# Substitutions in a minibinder against an integron gene cassette protein

The target is a bacterial integron gene cassette protein.

Target sequence: MPKILSEPQQSLVSKLKSGAKLHHDLATGLFRLHDGPLRRSVHPATVQSLLAAGVMRKSLAGDCSLA

Starting binder sequence: MKKKLSEMSHEERVEYFKSIMEEYERKNLSESDRLFARFLYLLVKLGEIGPDEIIDFPAGGEDNKEYARMAREYIAKYEKRLAQ

The predicted pose of the binder on its target:
């Protein structure tokens, strides 16, 4: 079932649907999620799995969004 | 009771992340997890991660060779900055 997301993957997708912004900070290498006043460094394996699955895309500038 | 990251001094945070990096090495966790722990330690030491940042530490994360290659490049960059 290739579309079943793990708990961390589903949590990240839900936050993006709710308007949180995910950015790959090229200066630091961190994937940072901004959800209102909260700033969170997301484990990169979660992000890379979503990118590989085509659920998410990343721009050249590092902006990550739902595909 | 352990201090929250927001209550720690810079030196306390550096030691906290160093201990996590060392624990991951002792437990022989995946290369991706070990590299991520070292990556975070270096960024905390450099001041790039502040006390108010929430950090996801999922134990036993999937090993990912492309991430591991990227992490090694960033680690080399940061170690060079610390040596200056």
């Amino acid at each position: 079932m290739p579309k079943i997301l793990s708990e961390p993957q589903q949590s990240l997708v839900s936050k993006l649907k709710s308007g949180a912004k995910l950015h790959h900070d090229l200066a630091t290498g961190l994937f940072r999620l901004h959800d209102g006043p909260l700033r969170r460094s997301v484990h990169p394996a979660t992000v890379q799995s979503l990118l590989a699955a085509g659920v998410m895309r990343k721009s050249l500038a590092g902006d990550c969004s739902l595909a | 009771m352990k201090k929250k990251l927001s209550e720690m001094s810079h030196e306390e945070r550096v030691e906290y992340f160093k201990s996590i990096m060392e624990e991951y090495e002792r437990k022989n966790l995946s290369e991706s997890d070990r590299l991520f722990a070292r990556f975070l330690y270096l960024l905390v030491k450099l001041g790039e991660i502040g006390p108010d940042e929430i950090i996801d530490f999922p134990a036993g994360g999937e090993d990912n060779k492309e991430y591991a290659r990227m992490a090694r490049e960033y680690i080399a960059k940061y170690e060079k900055r610390l040596a200056q």

Nothing here is measured: all structures and outcomes are computed predictions.

(1) The Pro58→Ser mutant is predicted to enhance affinity over the starting design. In a binder loop, Pro58 rests against target His43, which serine only grazes. Neighbouring Ala59 takes up the contact, and target Leu30 exchanges binder Ile49 for Phe36. Removing the rigid proline may let the loop settle more comfortably. This mutant becomes the reference, the best design so far, on which further substitutions are made.

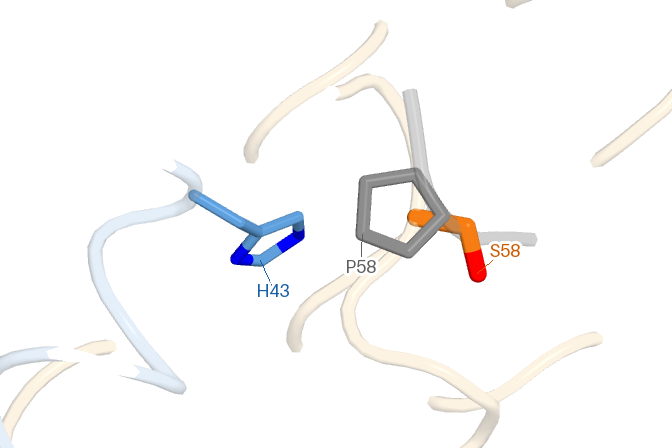
Pro58→Ser beside target His43, with the old side chain in gray, the new one in orange and the target residue in blue. Only one of the repeated predictions is pictured each time, with dashes for its possible hydrogen bonds; the description keeps to bonds found in a majority of the models.

(2) In the Tyr74→Lys mutant, the binder's predicted hold on the target is about unchanged. Tyr74, in helix 3, hydrogen-bonds to the backbone of target Leu26 and lies against Thr28 and Gly29, whereas lysine finds no lasting partner. The ring's contacts appear dispensable in this setting. The reference keeps its tyrosine.

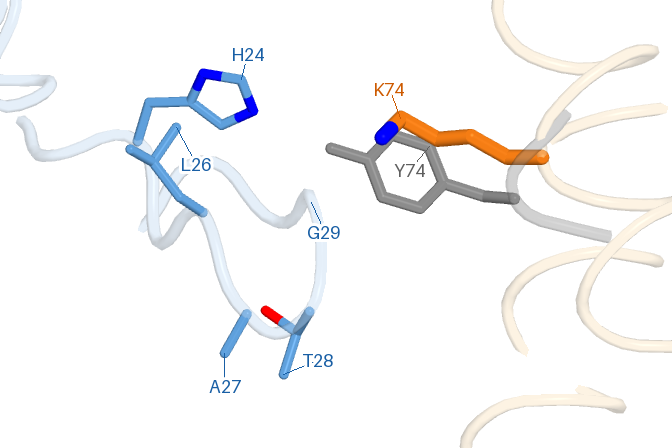
Tyr74→Lys near target His24 and the stretch from Leu26 to Gly29.

(3) Leu43→Ala with Glu53→Asp is modelled as a probable impairment. In the reference, Leu43 of helix 2 touches target Leu30, while loop residue Glu53 forms a salt bridge with target Arg32, leans on Arg39 and hydrogen-bonds to Ser41. The mutant cannot be placed reliably on the target. Both shorter side chains may fall short of their partners, but their effects cannot be separated, and neither is kept.

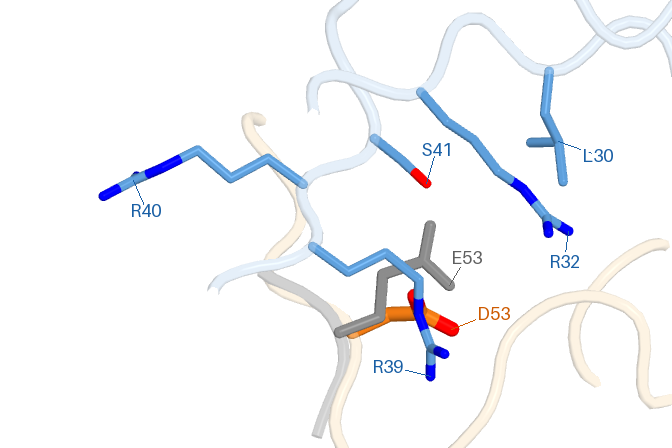
Glu53→Asp among target Leu30, Arg32, Arg39, Arg40 and Ser41.

(4) Predicted affinity after Ile54→Trp and Asp56→Ser stands below that of the reference. These binder loop residues normally pair, backbone to backbone, with a target strand at Arg39 and Ser41. Ile54 also sits against target Leu38 and Arg40, and Asp56 forms a salt bridge with that arginine. No dependable binding arrangement emerges for the mutant, perhaps because tryptophan crowds the strand or serine gives up the charge. Both are dropped.

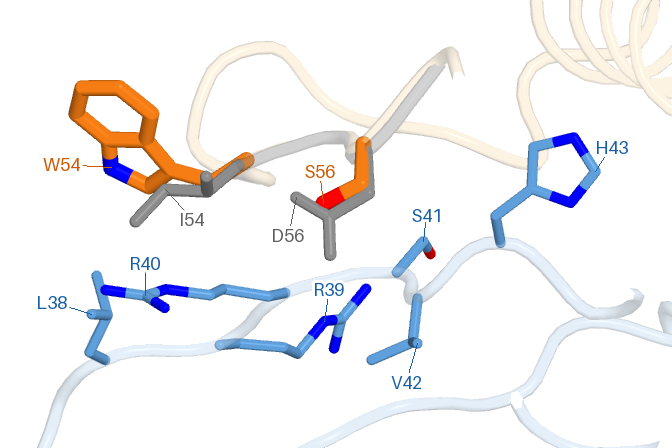
Ile54→Trp and Asp56→Ser along target Leu38 to His43.

(5) Against the target, the mutant with Asp56→Tyr and Ala59→Ser is predicted to perform worse than the reference. Tyr56 keeps the backbone bond to target Ser41, but replaces the salt bridge to Arg40 with a hydrogen bond. Ser59 touches target His43 as alanine does. The lost charge pairing is a plausible cause, though it is not tested alone. The reference stays.

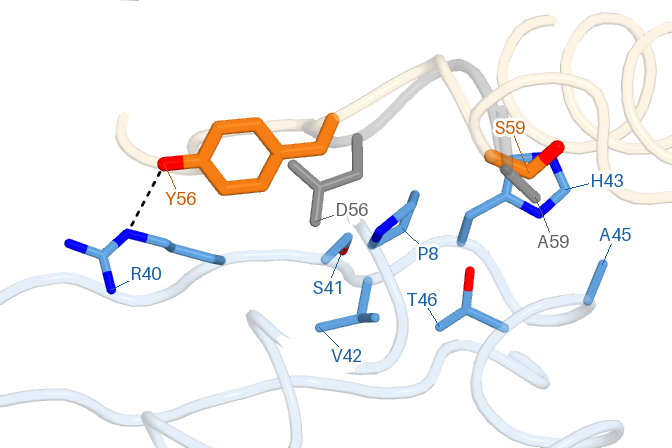
Asp56→Tyr and Ala59→Ser with target residues including Arg40, Ser41, Val42 and His43.

(6) The pair Phe36→Val and Asp56→Leu is predicted to lower affinity sharply. Phe36 reaches from binder helix 2 to target Leu30, His43 and Pro44, a patch that valine is probably too small to span. Leucine, for its part, cannot balance the charge of target Arg40. The mutant's position on the target is uncertain, so these explanations rest on the old contacts. Neither substitution is retained.

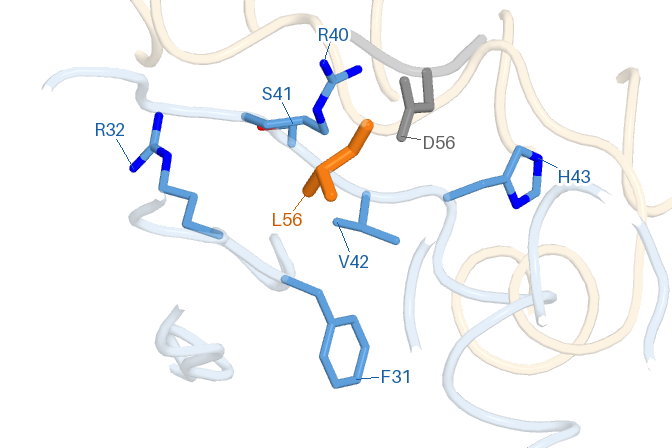
Asp56→Leu, overlaid on the reference's pose, near target Arg40, Ser41, Val42 and His43.

(7) With Ala59→Leu, the binder's modelled grip is weaker. The alanine methyl group sits against target His43, while leucine makes no stable contact with the target. Other contacts shift too, with binder Phe36 leaving target Leu30 and binder Asp56 leaving target Val42. This single substitution suggests that the loop has little room for bulk here, and Ala59 stays.

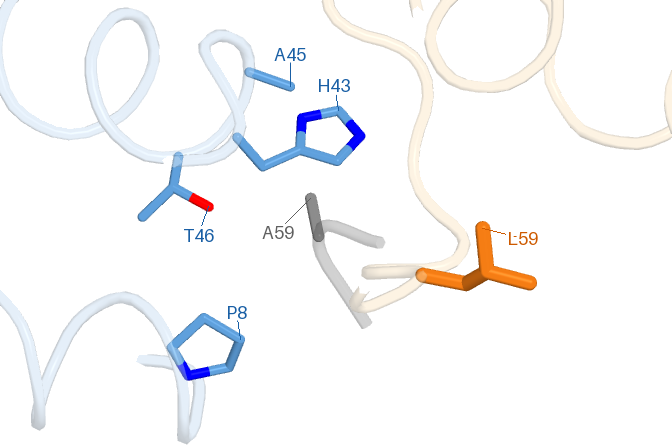
Ala59→Leu beside target Pro8, His43, Ala45 and Thr46.

(8) For Glu48→Ser with Phe57→Asn, the prediction is a large impairment. Binder loop residue Glu48 lies against target Thr28 and uses its backbone to hydrogen-bond to Arg32, while binder Phe57 only brushes target His43. The mutant yields no trustworthy complex. Serine may lose the Thr28 contact, or the phenylalanine may be needed to shape the binder's own loop. Both substitutions are discarded.

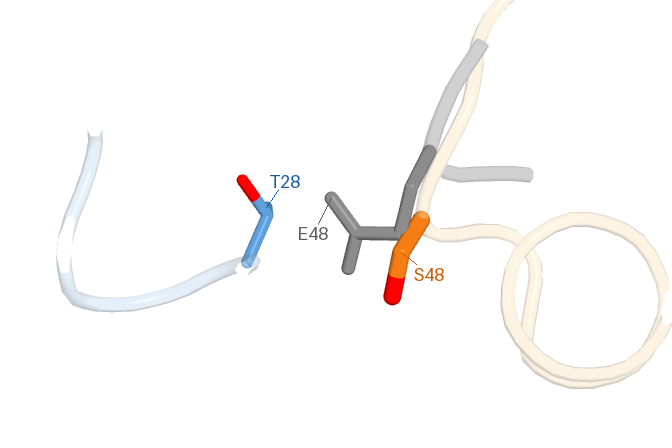
Glu48→Ser next to target Thr28.

(9) Computed affinity after Phe57→Met and Gly60→Leu falls below that of the reference. The original loop residues make only glancing contact, with target His43 and Pro8 respectively, and neither replacement engages the target consistently. Nearby, binder Asp56 loses its salt bridge to target Arg40 and its contact with Val42. Altering the loop's shape may therefore disturb a neighbour that does more of the binding. The pair is not kept.

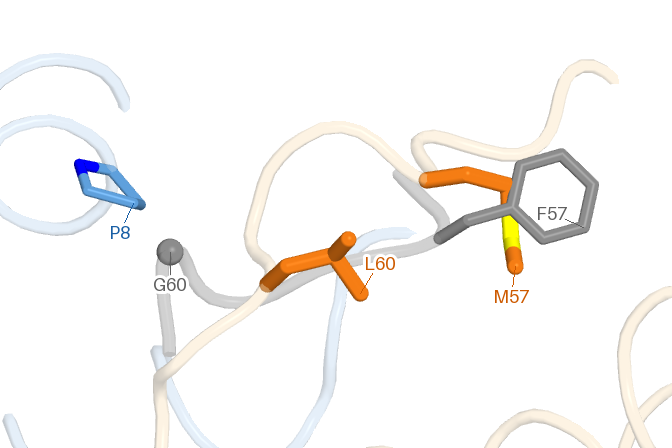
Phe57→Met and Gly60→Leu with target Pro8.

(10) The Lys77→Gln mutant is expected to perform on par with the reference. Lys77, in helix 3, scarcely reaches target Ala27, and glutamine has no persistent contact, so the charge seems to matter little. Binder Phe36 also loses touch with target Leu30, at no evident cost. The reference retains Lys77.

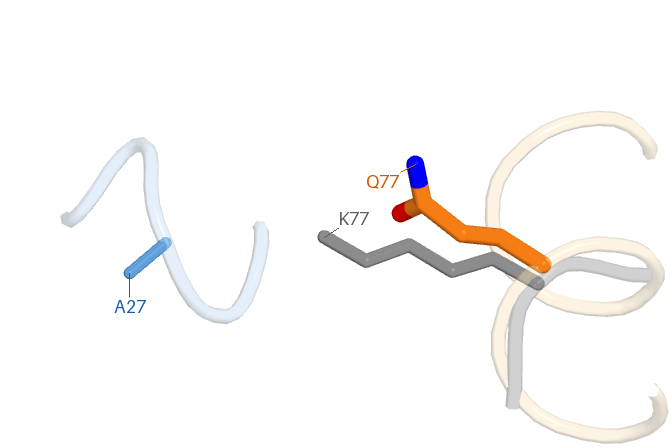
Lys77→Gln near target Ala27.

(11) The mutant with Glu62→Gln and Tyr78→Gln is predicted to preserve affinity. In the binder loop, Glu62 hydrogen-bonds to target Gln9 and Ser49, and glutamine keeps only the Gln9 bond. In helix 3, Gln78 gives up the tyrosine's bond to the backbone of target Ala27. Such bonds may add little when water can satisfy the same groups. Neither substitution is carried forward.

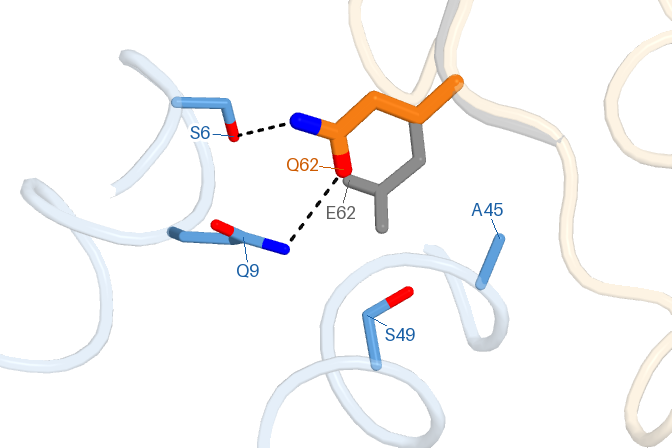
Glu62→Gln among target Ser6, Gln9, Ala45 and Ser49.

(12) With Leu43→Ala and Glu53→Arg, the binder's computed hold is far weaker. Arginine puts a positive charge where glutamate meets target Arg32 and Arg39, and alanine offers less surface to target Leu30. No reliable placement is found. Mutant 3 has the same alanine and suffers less, which suggests that reversing the charge at position 53 costs more than shortening the acid. The reference is unchanged.

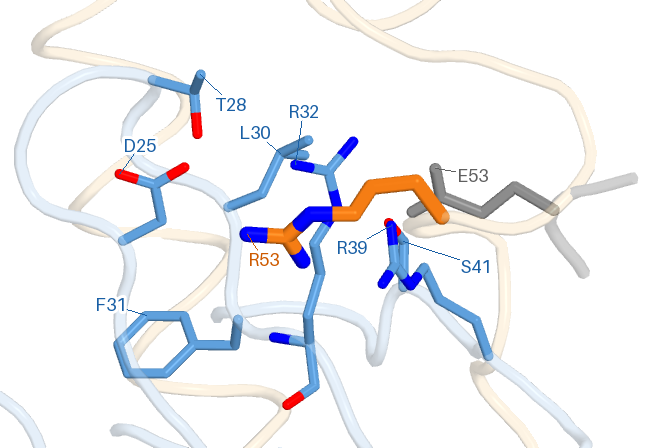
Glu53→Arg, overlaid on the reference's pose, with target residues including Leu30, Arg32, Arg39 and Ser41.

(13) Phe39→Leu with Leu43→Asn is modelled as a probable improvement. On binder helix 2, Leu39 covers target Gly29 and Leu30 as phenylalanine does. Asn43 still touches target Leu30, and now also meets Thr28 and hydrogen-bonds to its backbone. Binder Glu53 gains contact with target Arg40 and a bond to the Ser41 backbone. An amide may suit the target loop's available backbone, although neither substitution can be credited alone. This mutant becomes the reference.

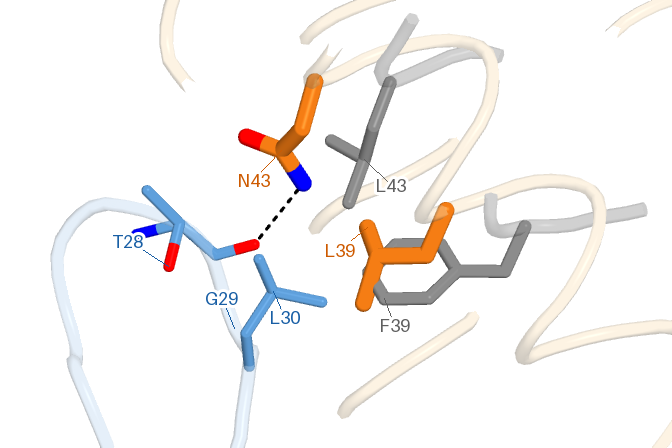
Phe39→Leu and Leu43→Asn facing target Thr28, Gly29 and Leu30.

(14) Expected affinity after Ala59→Asp and Gly61→Pro lies below that of the new reference. Asp59 retains little of alanine's contact with target His43, and Pro61 loses glycine's light touch on target Ala45, Thr46 and Ser49. The backbone bonds from binder Asp56 to target His43 and from binder Gly60 to target Ser6 also disappear. The added charge or the stiffer backbone may displace the loop. Both are set aside.

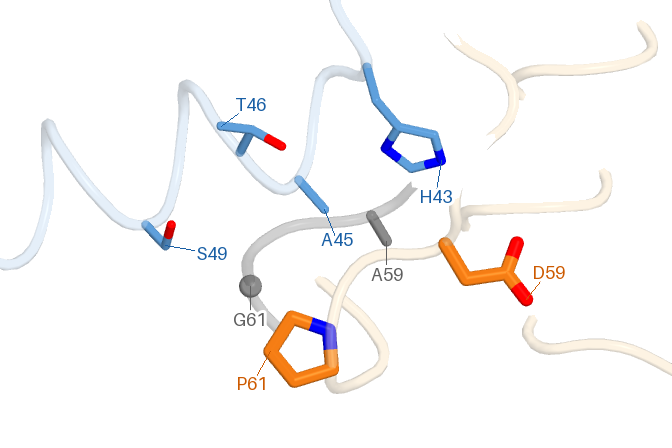
Ala59→Asp and Gly61→Pro near target His43, Ala45, Thr46 and Ser49.

(15) The Ile55→Met mutant is predicted to perform far worse than the reference. Ile55 hardly meets target Ser41, and the mutant has no well-defined bound position, so the contacts do not explain the loss. Lying between binder Ile54 and Asp56, the branched isoleucine may hold that segment in shape for backbone pairing. It stays in place.

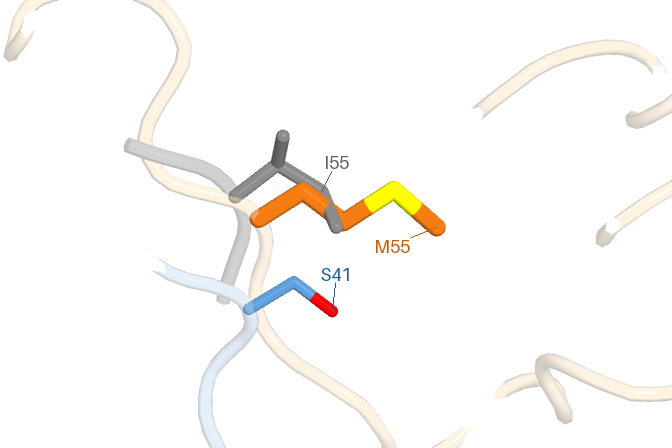
Ile55→Met beside target Ser41.

(16) The mutant with Glu62→Ala and Tyr74→Lys is predicted to enhance affinity greatly. Binder position 62 only skims target Ala45, before and after. Tyr74 bonds to the backbone of target Leu26, whereas Lys74 bonds to that of Ala27 while still touching Thr28. Binder Phe36 also regains target Leu30. Since the same lysine makes no clear difference in mutant 2, the gain may come from Ala62, from the altered helix 2 giving lysine a new setting, or from both. The two substitutions are kept.

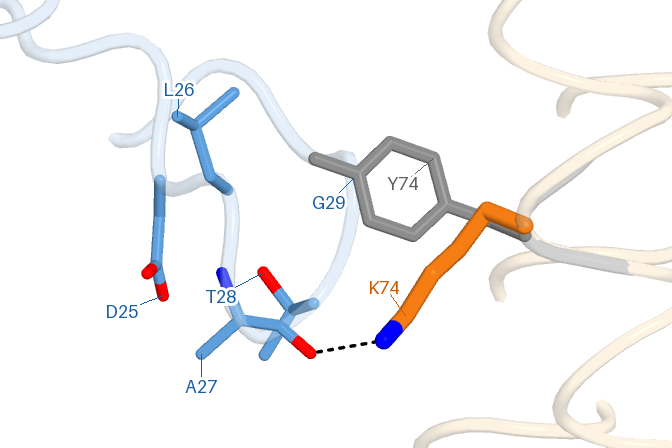
Tyr74→Lys alongside target Asp25 to Gly29.

Mutant 16 is the best design overall and is predicted to bind far better than the start. It carries Phe39→Leu, Leu43→Asn, Pro58→Ser, Glu62→Ala and Tyr74→Lys.

Final binder sequence: MKKKLSEMSHEERVEYFKSIMEEYERKNLSESDRLFARLLYLNVKLGEIGPDEIIDFSAGGADNKEYARMAREKIAKYEKRLAQ

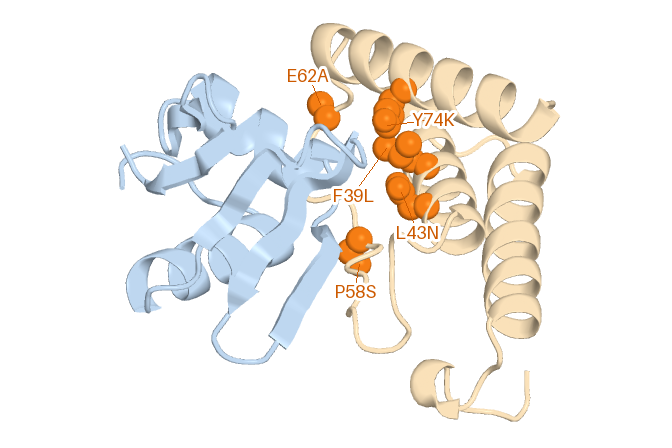
The whole final complex, with the target in pale blue, the binder in pale orange and the side chains that differ from the start as orange spheres.

The predictions favor a binder that pairs its backbone with the target strand at Arg39 and Ser41 and meets the nearby arginines with acids: binder Glu53 for target Arg32, and binder Asp56 for target Arg40. Between those acids, they favor isoleucine at positions 54 and 55. On helix 2, the preferred design uses aromatic Phe36 against target Leu30, His43 and Pro44, hydrophobic Leu39 against target Gly29 and Leu30, and the Asn43 amide for the backbone of target Thr28.

In the binder loop beyond Phe57, the predictions favor small residues, as in Ser58, Ala59, Gly60, Gly61 and Ala62. Helix 3 is more tolerant at positions 74, 77 and 78, with Lys74 and Tyr78 both bonding to the backbone of target Ala27 in the best design. The clearest things to avoid are a positive charge at binder position 53, methionine at 55 and bulk at 59. Paired substitutions also argue, less directly, against removing the acid at 56, replacing Phe36, Glu48 or Phe57, or giving up the glycines at 60 and 61.